# Covering the helix and strand surface of a Roadblock/LAMTOR2 domain

## The surface under the binder

The binder covers a patch where helices meet the exposed edge of a strand on a bacterial Roadblock/LAMTOR2 domain-containing protein. The patch is mixed: greasy side chains lie beside acidic ones, and the strand offers backbone groups for hydrogen bonding. The binder is a 66-residue miniprotein. All structures and binding effects described here were computed; none was measured in a laboratory.

Target sequence: MGGRDPVHLFDKLTANSPFLGAVVLDAQGLVLAGSLDLGEARAELLGAILNTAVAEARRTTELLGLGAWDGLLMDCADATLHVSALDDETVVLLAAGTDAPAGWIVRTAERARELARSFMEVTT

Starting binder sequence: RLKRIIIPHSKGDPKKVSKEAIDEVVDLLKDSYEPGTTIIIAPKGDEDNSIEITKTGKDSFDVKIN

The two are predicted to dock like this:
């Protein structure tokens, strides 16, 4: 279980409340790095995030002429999810408890994207 | 249960977005979310300058430009 295991990429960043974990996802919803505890609905939720919410957010900013899509924040009943663009085909998903301040989530998501970028550069 | 989606944007002025563009977005979103869900499009770091789209029924939406 060395320090190079991609499942632990976000362990320090998300070690404390209110964070529940973070993952790097490819275009098919495959977890490339990180870990996330969303319970039994995890695969369906990740698929829905990629195929519906992210696609619609990208199209929305395009239709409104408001620049490139940079990310989105989703308030759910049990969690707050932040999705940020890593490249054309990959995203970083960060999950936090519903009591987490939005500013903390956004800053942590920025750090997660930085870690993911460094990880992807080393492994490519 | 999804309550709210916030889409930050990096360029442009939400107040200058045409009604036709907003209608296209509503059409894009019409089948995706439960009534009560709010979609907020706002400048990164300036949420006071936003477009709010709330799904109020199966085929109905309220749009607010702040």
């Amino acid at each position: 279980m060395g320090g190079r295991d991609p499942v632990h990429l976000f362990d320090k960043l998300t070690a404390n409340s209110p964070f529940l974990g973070a993952v790097v996802l490819d275009a098919q919803g495959l977890v490339l790095a990180g870990s996330l505890d969303l319970g039994e609905a995890r695969a369906e939720l990740l698929g829905a995030i990629l195929n519906t919410a992210v696609a619609e957010a990208r199209r929305t900013t395009e239709l409104l002429g408001l620049g490139a899509w940079d990310g989105l924040l989703m308030d759910c009943a049990d969690a707050t999810l932040h999705v940020s663009a890593l490249d054309d085909e990959t995203v970083v998903l960060l999950a936090a408890g519903t009591d987490a301040p939005a500013g903390w989530i956004v800053r942590t998501a920025e750090r997660a994207r930085e870690l993911a970028r460094s990880f992807m550069e080393v492994t490519t | 249960r999804l309550k709210r989606i916030i889409i930050p944007h990096s360029k442009g002025d939400p107040k200058k977005v045409s009604k036709e563009a907003i209608d296209e977005v509503v059409d894009l979103l019409k089948d995706s979310y439960e009534p009560g869900t709010t979609i907020i499009i706002a400048p990164k770091g300036d949420e006071d300058n936003s477009i709010e789209i709330t799904k109020t029924g199966k085929d109905s939406f309220d749009v607010k430009i702040n």

On the target, Glu56, Ala57, Arg59, Thr60, Leu63 and Leu64 form the helical side, Gly71 to Cys76 the strand, and Leu66, Ala68 and Asp78 lie in loops. The binder's first strand ran along the target strand, while its first helix covered the target's helices. Each design below changed two binder residues of the working design, initially the starting binder, and was compared with it.

## The first strand and the turn after it

The first design carried K3I + I6L. Lys3 made a backbone hydrogen bond to target Asp75; Ile6 made one to Leu73 and packed against it. Predicted binding was essentially unchanged, so the working design stayed. Ile3 only grazed Leu72 and Leu73, while Leu6 paired through its backbone with Asp70 and Gly71 and packed on Gly71. The strand probably settled into a different pairing of similar value.

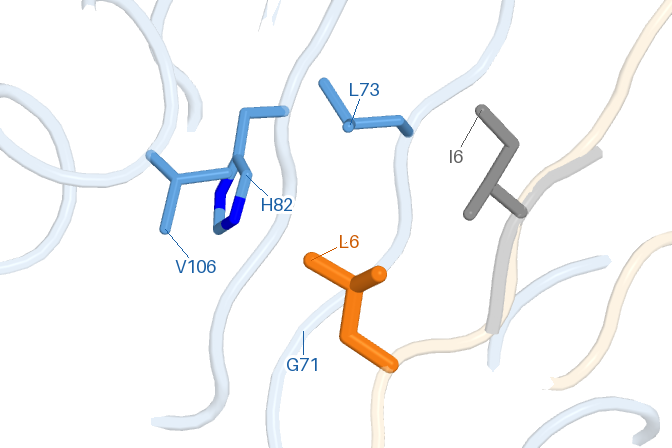
I6L beside target residues Gly71, Leu73, His82 and Val106, with the old side chain gray, the new one orange and the target's residues blue. Dashes in these pictures mark polar contacts in a single prediction; a bond that most other predictions lack is treated as absent in the text.

Next came S10Q + G12E, in the loop after the strand. Ser10 lightly touched target Leu66 and Ala68, and Gly12 touched Leu66. This design scored level with the working design and was not adopted. Gln10 made light contact with Leu66 and Asp70, Glu12 had no lasting contact, and Val17 lost its packing on Leu66. With so little contact before or after, a small effect is unsurprising.

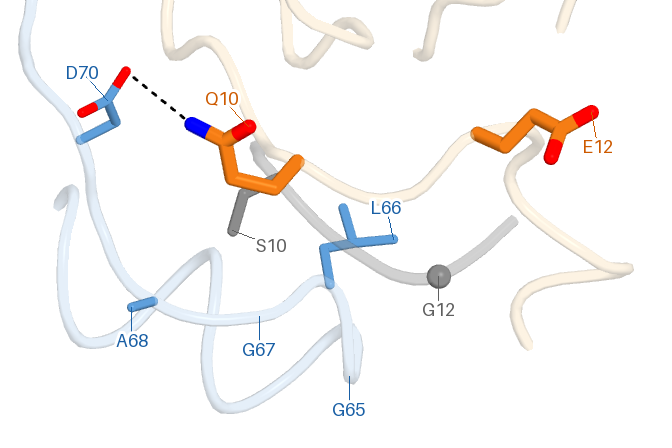
S10Q and G12E near target residues Gly65, Leu66, Gly67, Ala68 and Asp70.

I6V + L29F trimmed one side chain and enlarged another. Ile6 bonded to and packed on target Leu73; Leu29, on the helix, packed on Glu56. The prediction showed no clear change, and the mutations were dropped. Val6 kept the backbone bond but not the packing, perhaps because it is smaller, and Phe29 still covered Glu56.

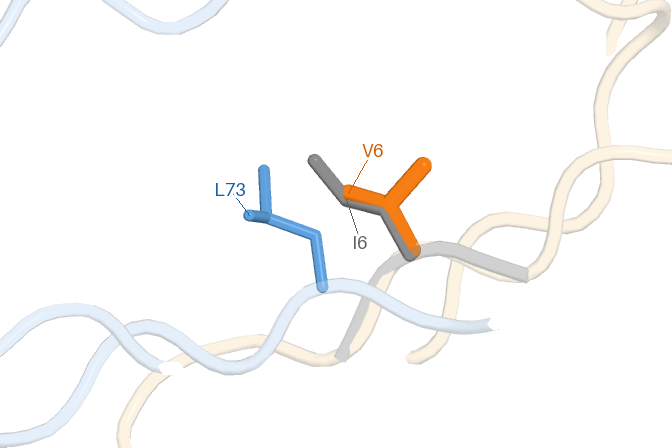
I6V beside target residue Leu73.

I5K + P8L followed. Ile5 brushed target Leu72, Leu73 and Met74, while Pro8 packed on Gly71. The pair was predicted to boost binding and became the working design. Leu8 now packed on Ala57, Thr60, Thr61 and Leu72, and Lys5 formed a backbone bond to Asp75. Nearby, Ile6 packed on Met74, and Ile7 bonded to and packed on Leu73, while Arg1, Lys3 and Arg4 lost their backbone bonds. Leu8's broader nonpolar contact is a likely contributor, though the mutations were not separated.

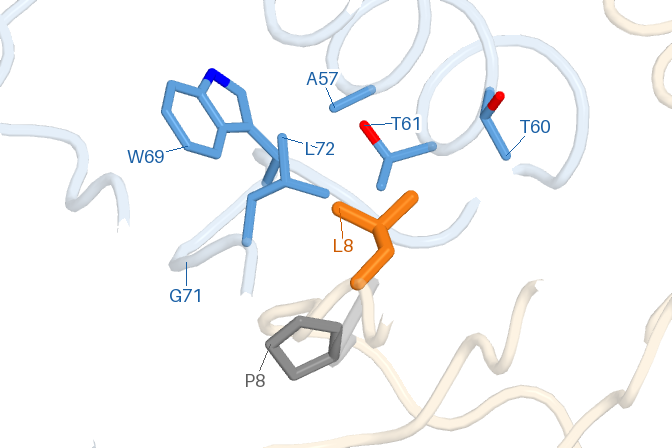
P8L among target residues Ala57, Thr60, Thr61, Trp69, Gly71 and Leu72.

L2T + K3T tested small polar residues near the binder's start. Leu2 lightly touched target Cys76, and Lys3 touched Asp75. Predicted binding held steady, and the working design was kept. Thr2 touched Asp75, Cys76 and Ala77; Thr3 touched Met74, Asp75 and Cys76; Arg4 regained its backbone bond to Asp75. All the new side-chain contacts were slight, which may explain the small effect.

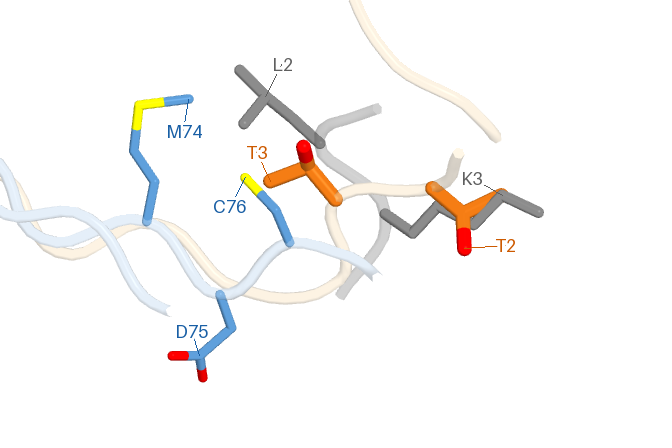
L2T and K3T near target residues Met74, Asp75 and Cys76.

## Strand, loop and helix together

K5L + E24A removed a charge from the strand and another from the helix. Lys5 had its backbone bond to target Asp75, and Glu24 packed on Leu63. The design scored about the same as the working design, which remained in place. Leu5 packed on Leu72 and Met74, and Ala24 still met Leu63. Lys3 and Arg4 regained backbone bonds to Asp75, but Ile6 lost Met74 and Ile7 lost Leu73. These gains and losses may have offset each other.

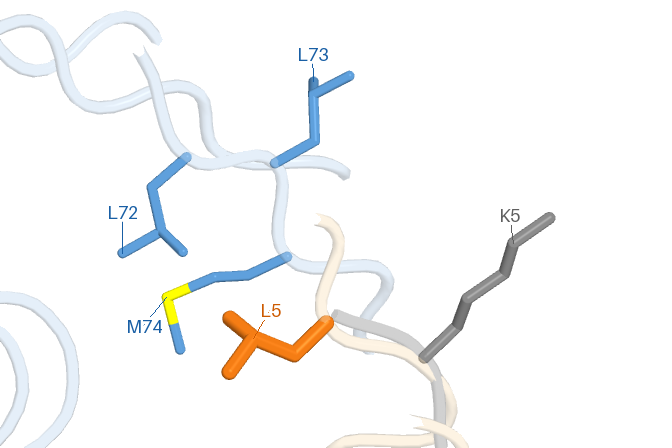
K5L beside target residues Leu72, Leu73 and Met74.

In I6L + A21F, the residues replaced were Ile6, packed on target Met74, and Ala21, packed on Leu64. This design was predicted to bind worse and was set aside. Leu6 covered Leu72 and Met74, but Phe21 moved to Leu63, and Lys11 lost its packing on Ala68. Phenylalanine's bulk may have been awkward at position 21, though the pair does not prove it.

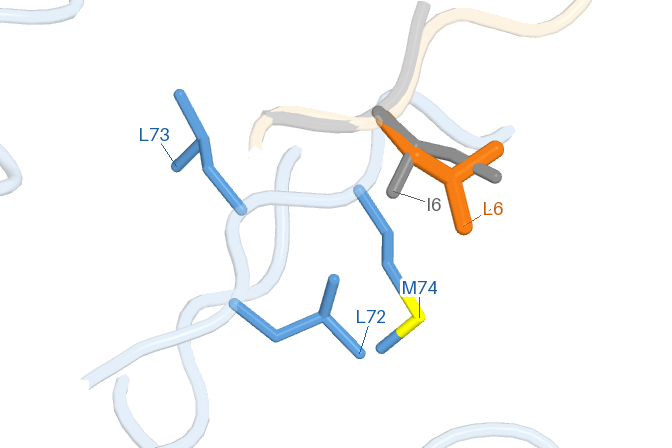
I6L near target residues Leu72, Leu73 and Met74.

V17A + L29M changed a loop residue that lightly touched target Leu64 and a helix residue that packed on Glu56. It scored below the working design, so neither mutation was kept. Ala17 packed on Leu64, but Met29 made no lasting contact, and Lys11 lost its backbone bond and packing at Ala68. The missing contact at position 29 is one plausible cause.

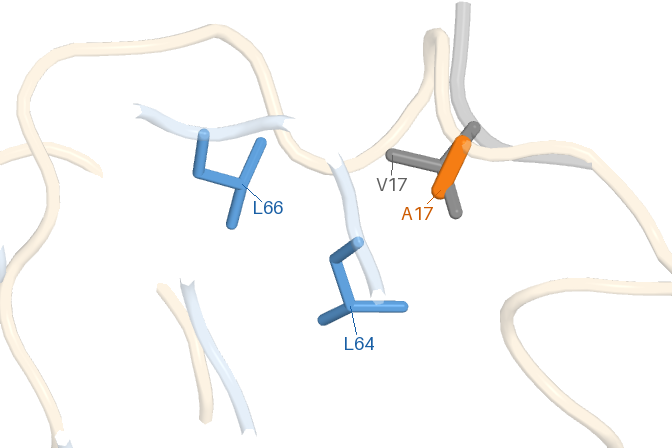
V17A beside target residues Leu64 and Leu66.

S10P + P14V exchanged two loop residues, both packed on target Leu66. The change was predicted to diminish binding and was rejected. Pro10 stayed on Leu66, but Val14 only grazed it; Tyr33 gained packing on Glu56. Weaker cover of Leu66 by residue 14 may have contributed.

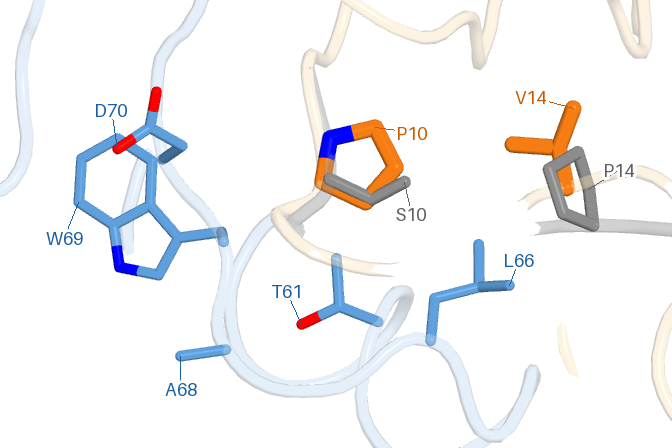
S10P and P14V around target residues Thr61, Leu66, Ala68, Trp69 and Asp70.

## The helix face

L28W + L29N altered neighbors on the helix: Leu28 packed on target Arg59, and Leu29 on Glu56. Predicted binding was worse, and the working design stood. Trp28 reached both Arg59 and Leu63, but Asn29 only skimmed Glu56 and Thr60. Elsewhere, His9 gained Asp70 and Val17 gained Leu66, while Lys11 lost Ala68 and Pro14 lost Leu66. Asparagine offers less nonpolar surface than leucine, which may explain part of the drop.

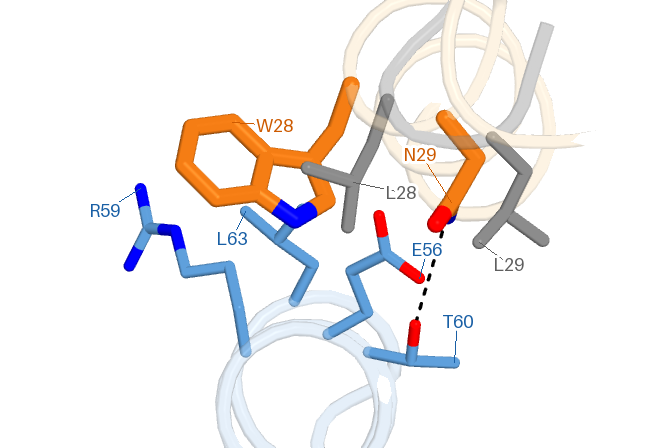
L28W and L29N near target residues Glu56, Arg59, Thr60 and Leu63.

E24L + V25I made the helix greasier. Glu24 packed on target Leu63; Val25 packed on Thr60, Leu63 and Leu64. This design scored far below the working design and went no further. Ile25 kept all three contacts, but Leu24 lost its steady hold on Leu63. That loss is the clearest local clue; the loop rearranged as it had with L28W + L29N.

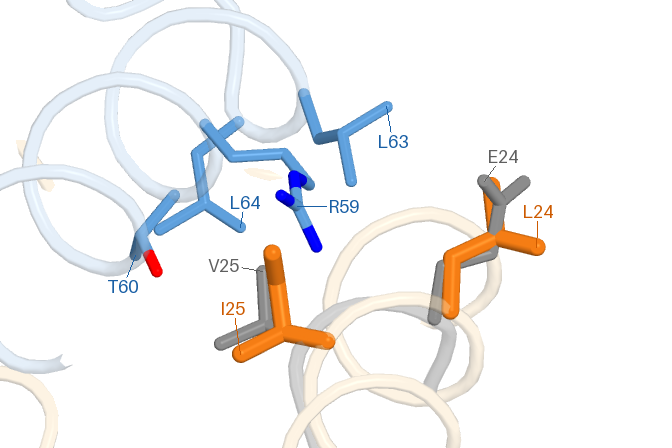
V25I and E24L beside target residues Arg59, Thr60, Leu63 and Leu64.

D13N + E24D made two conservative swaps. Asp13 lightly touched target Leu66, and Glu24 packed on Leu63. Predicted binding did not move appreciably, and the mutations were not carried forward. Asn13 and Asp24 kept the same contacts, consistent with the flat result.

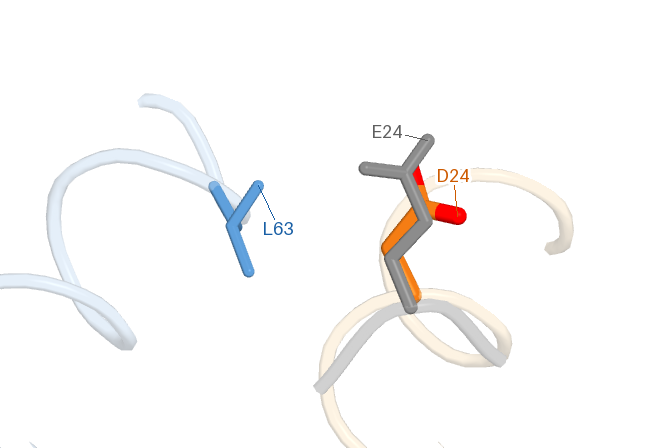
E24D beside target residue Leu63.

## The binder's start and its helix

R4S + I22M began from two light contacts, Arg4 with target Asp75 and Ile22 with Leu64. The design was predicted to bind worse and was discarded. Both new residues still touched the same partners, but Pro14 lost Leu66, and Ala21 and Ile41 lost Leu64. Serine also removed a positive charge beside acidic Asp75, a possible reason for the decline.

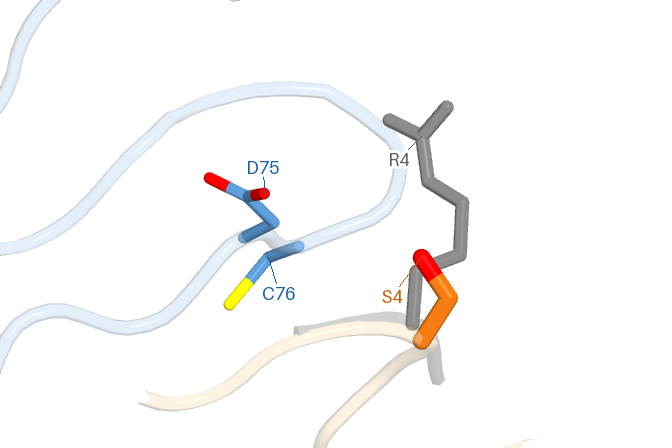
R4S beside target residues Asp75 and Cys76.

K3I + A21S replaced Lys3, which lightly touched target Asp75, and Ala21, which packed on Leu64. This design scored above the working design and took its place. Ile3 packed on Met74, and Ser21 stayed on Leu64. Arg4 gained a backbone bond to Asp75, His9 packed on Asp70 and Val17 on Leu66, while Lys11 lost Ala68 and Pro14 lost Leu66. The nonpolar match between Ile3 and Met74 probably helped, but A21S was not tested alone.

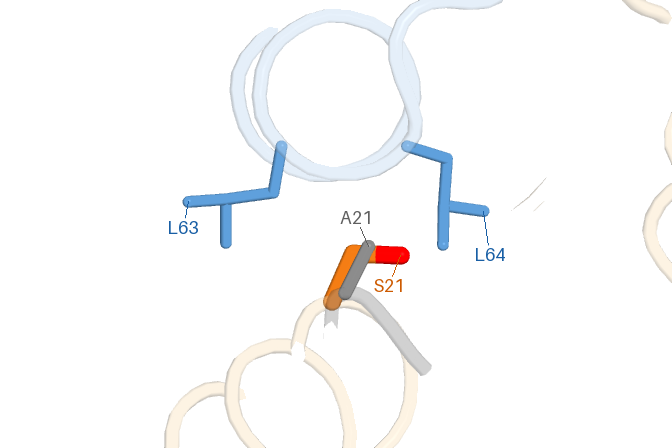
A21S near target residues Leu63 and Leu64.

## Loop, strand and outer contacts

S10V + S50N paired a loop residue packed on target Leu66 with a strand residue that had no lasting target contact. It was predicted to bind better and became the working design. Val10 stayed on Leu66, and Asn50 still touched nothing steadily. Ile41 lost Thr60, while Lys44 moved away from like-charged Arg113. Valine's nonpolar side chain may suit Leu66 better than serine's, though the contacts alone do not settle the cause.

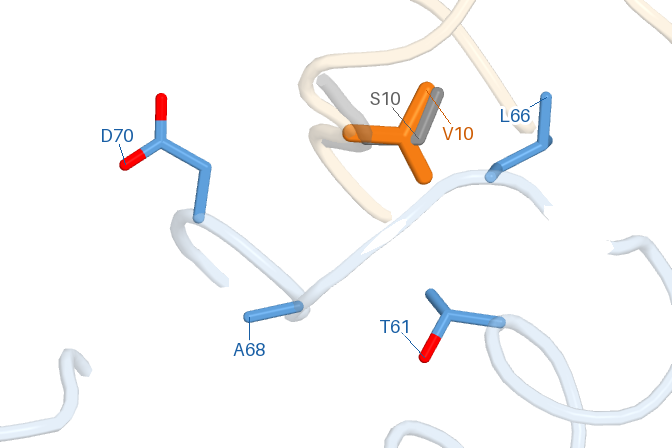
S10V around target residues Thr61, Leu66, Ala68 and Asp70.

L8Y + L29N replaced Leu8, packed on target Ala57, Thr60, Thr61 and Leu72, and Leu29, packed on Glu56. The pair was predicted to diminish binding strongly and was rejected. Tyr8 lost Thr61, which Val10 picked up; Asn29 formed a hydrogen bond to Thr60; and Arg1 lost its salt bridge to Asp78. Tyrosine's larger, more polar side chain may fit this pocket less well than leucine's.

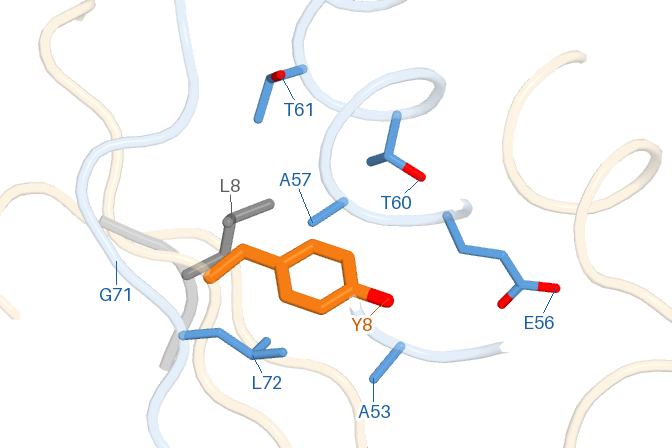
L8Y among target residues Ala53, Glu56, Ala57, Thr60, Thr61, Gly71 and Leu72.

K5L + V10P changed Lys5, which bonded through its backbone to target Asp75 and packed on it, and Val10, which packed on Leu66. This design scored far below the working design, which was retained. Leu5 kept the backbone bond but lost the packing, and Pro10 stayed on Leu66. Leu2 bonded to Ala77 and Lys11 regained Ala68, but His9 lost its packing on Asp70, and Lys44 its side-chain bond to that residue's backbone. Losing a positive charge beside Asp75 may have hurt.

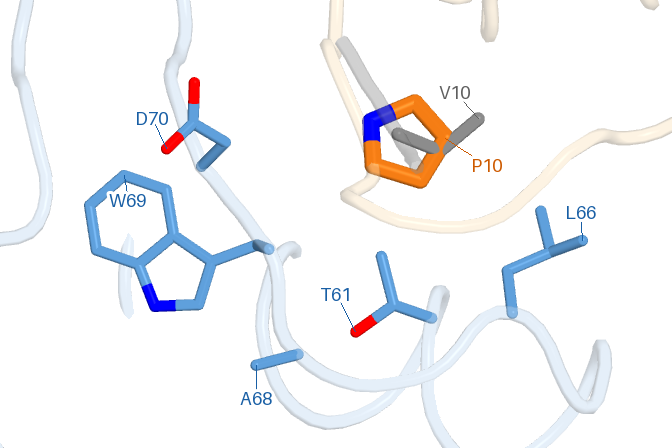
V10P near target residues Thr61, Leu66, Ala68, Trp69 and Asp70.

R1K + V25I replaced Arg1, in a salt bridge with target Asp78, and Val25, packed on Thr60, Leu63 and Leu64. Predicted binding was worse, so the working design was unchanged. Lys1 only brushed Ala77, while Ile25 kept its contacts. Ser21 gained a side-chain bond to the backbone of Leu63, but His9 and Lys44 again lost those contacts with Asp70. The lost salt bridge is a likely factor.

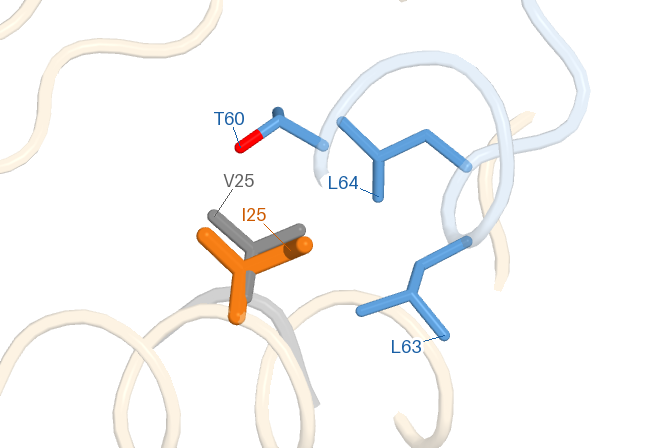
V25I beside target residues Thr60, Leu63 and Leu64.

## The final interface and what it asks for

The best design overall was the one that added S10V + S50N. It also carried K3I, I5K, P8L and A21S, and was predicted to bind far better than the starting binder.

Final binder sequence: RLIRKIILHVKGDPKKVSKESIDEVVDLLKDSYEPGTTIIIAPKGDEDNNIEITKTGKDSFDVKIN

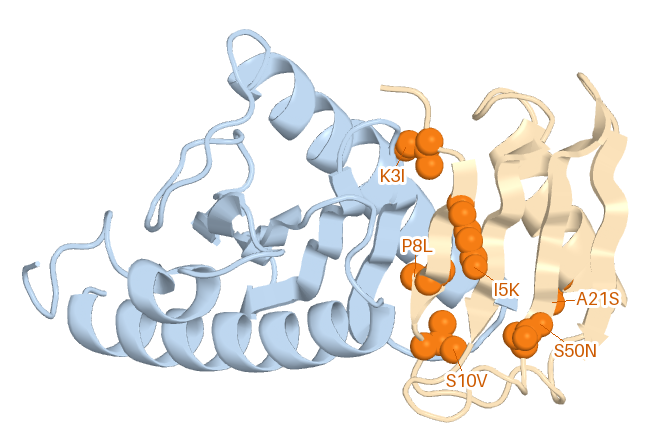
The whole final complex, with the target pale blue, the binder pale orange and the side chains that differ from the start as orange spheres.

The predictions favor a binder strand that pairs with the target's Leu73 and Asp75 and places nonpolar side chains along it. Leucine at position 8 suits the pocket of Ala57, Thr60, Thr61 and Leu72, while tyrosine appeared in a much poorer design. Isoleucine at 3 can cover Met74, though its benefit depended on the surrounding design. At position 10, valine over Leu66 looks favorable; proline is best avoided, since both designs containing it scored lower.

Positive charge suits the acidic edge: Arg1 near Asp78, Arg4 and Lys5 near Asp75, and Lys44 near Asp70 and Glu110. Lys44 was never varied, and K5L was neutral in one setting but part of a large loss in another.

On the helix, a small residue at 21 is the safer choice over Leu64. Position 24 tolerated glutamate, aspartate or alanine while each stayed on Leu63; leucine lost that contact. Leucine at 29 covers Glu56, and phenylalanine was tolerated, but asparagine appeared only in poorer designs. Val25 already fits well, and isoleucine brought no visible gain in contacts. Because mutations were tested in pairs, these remain preferences, not isolated effects.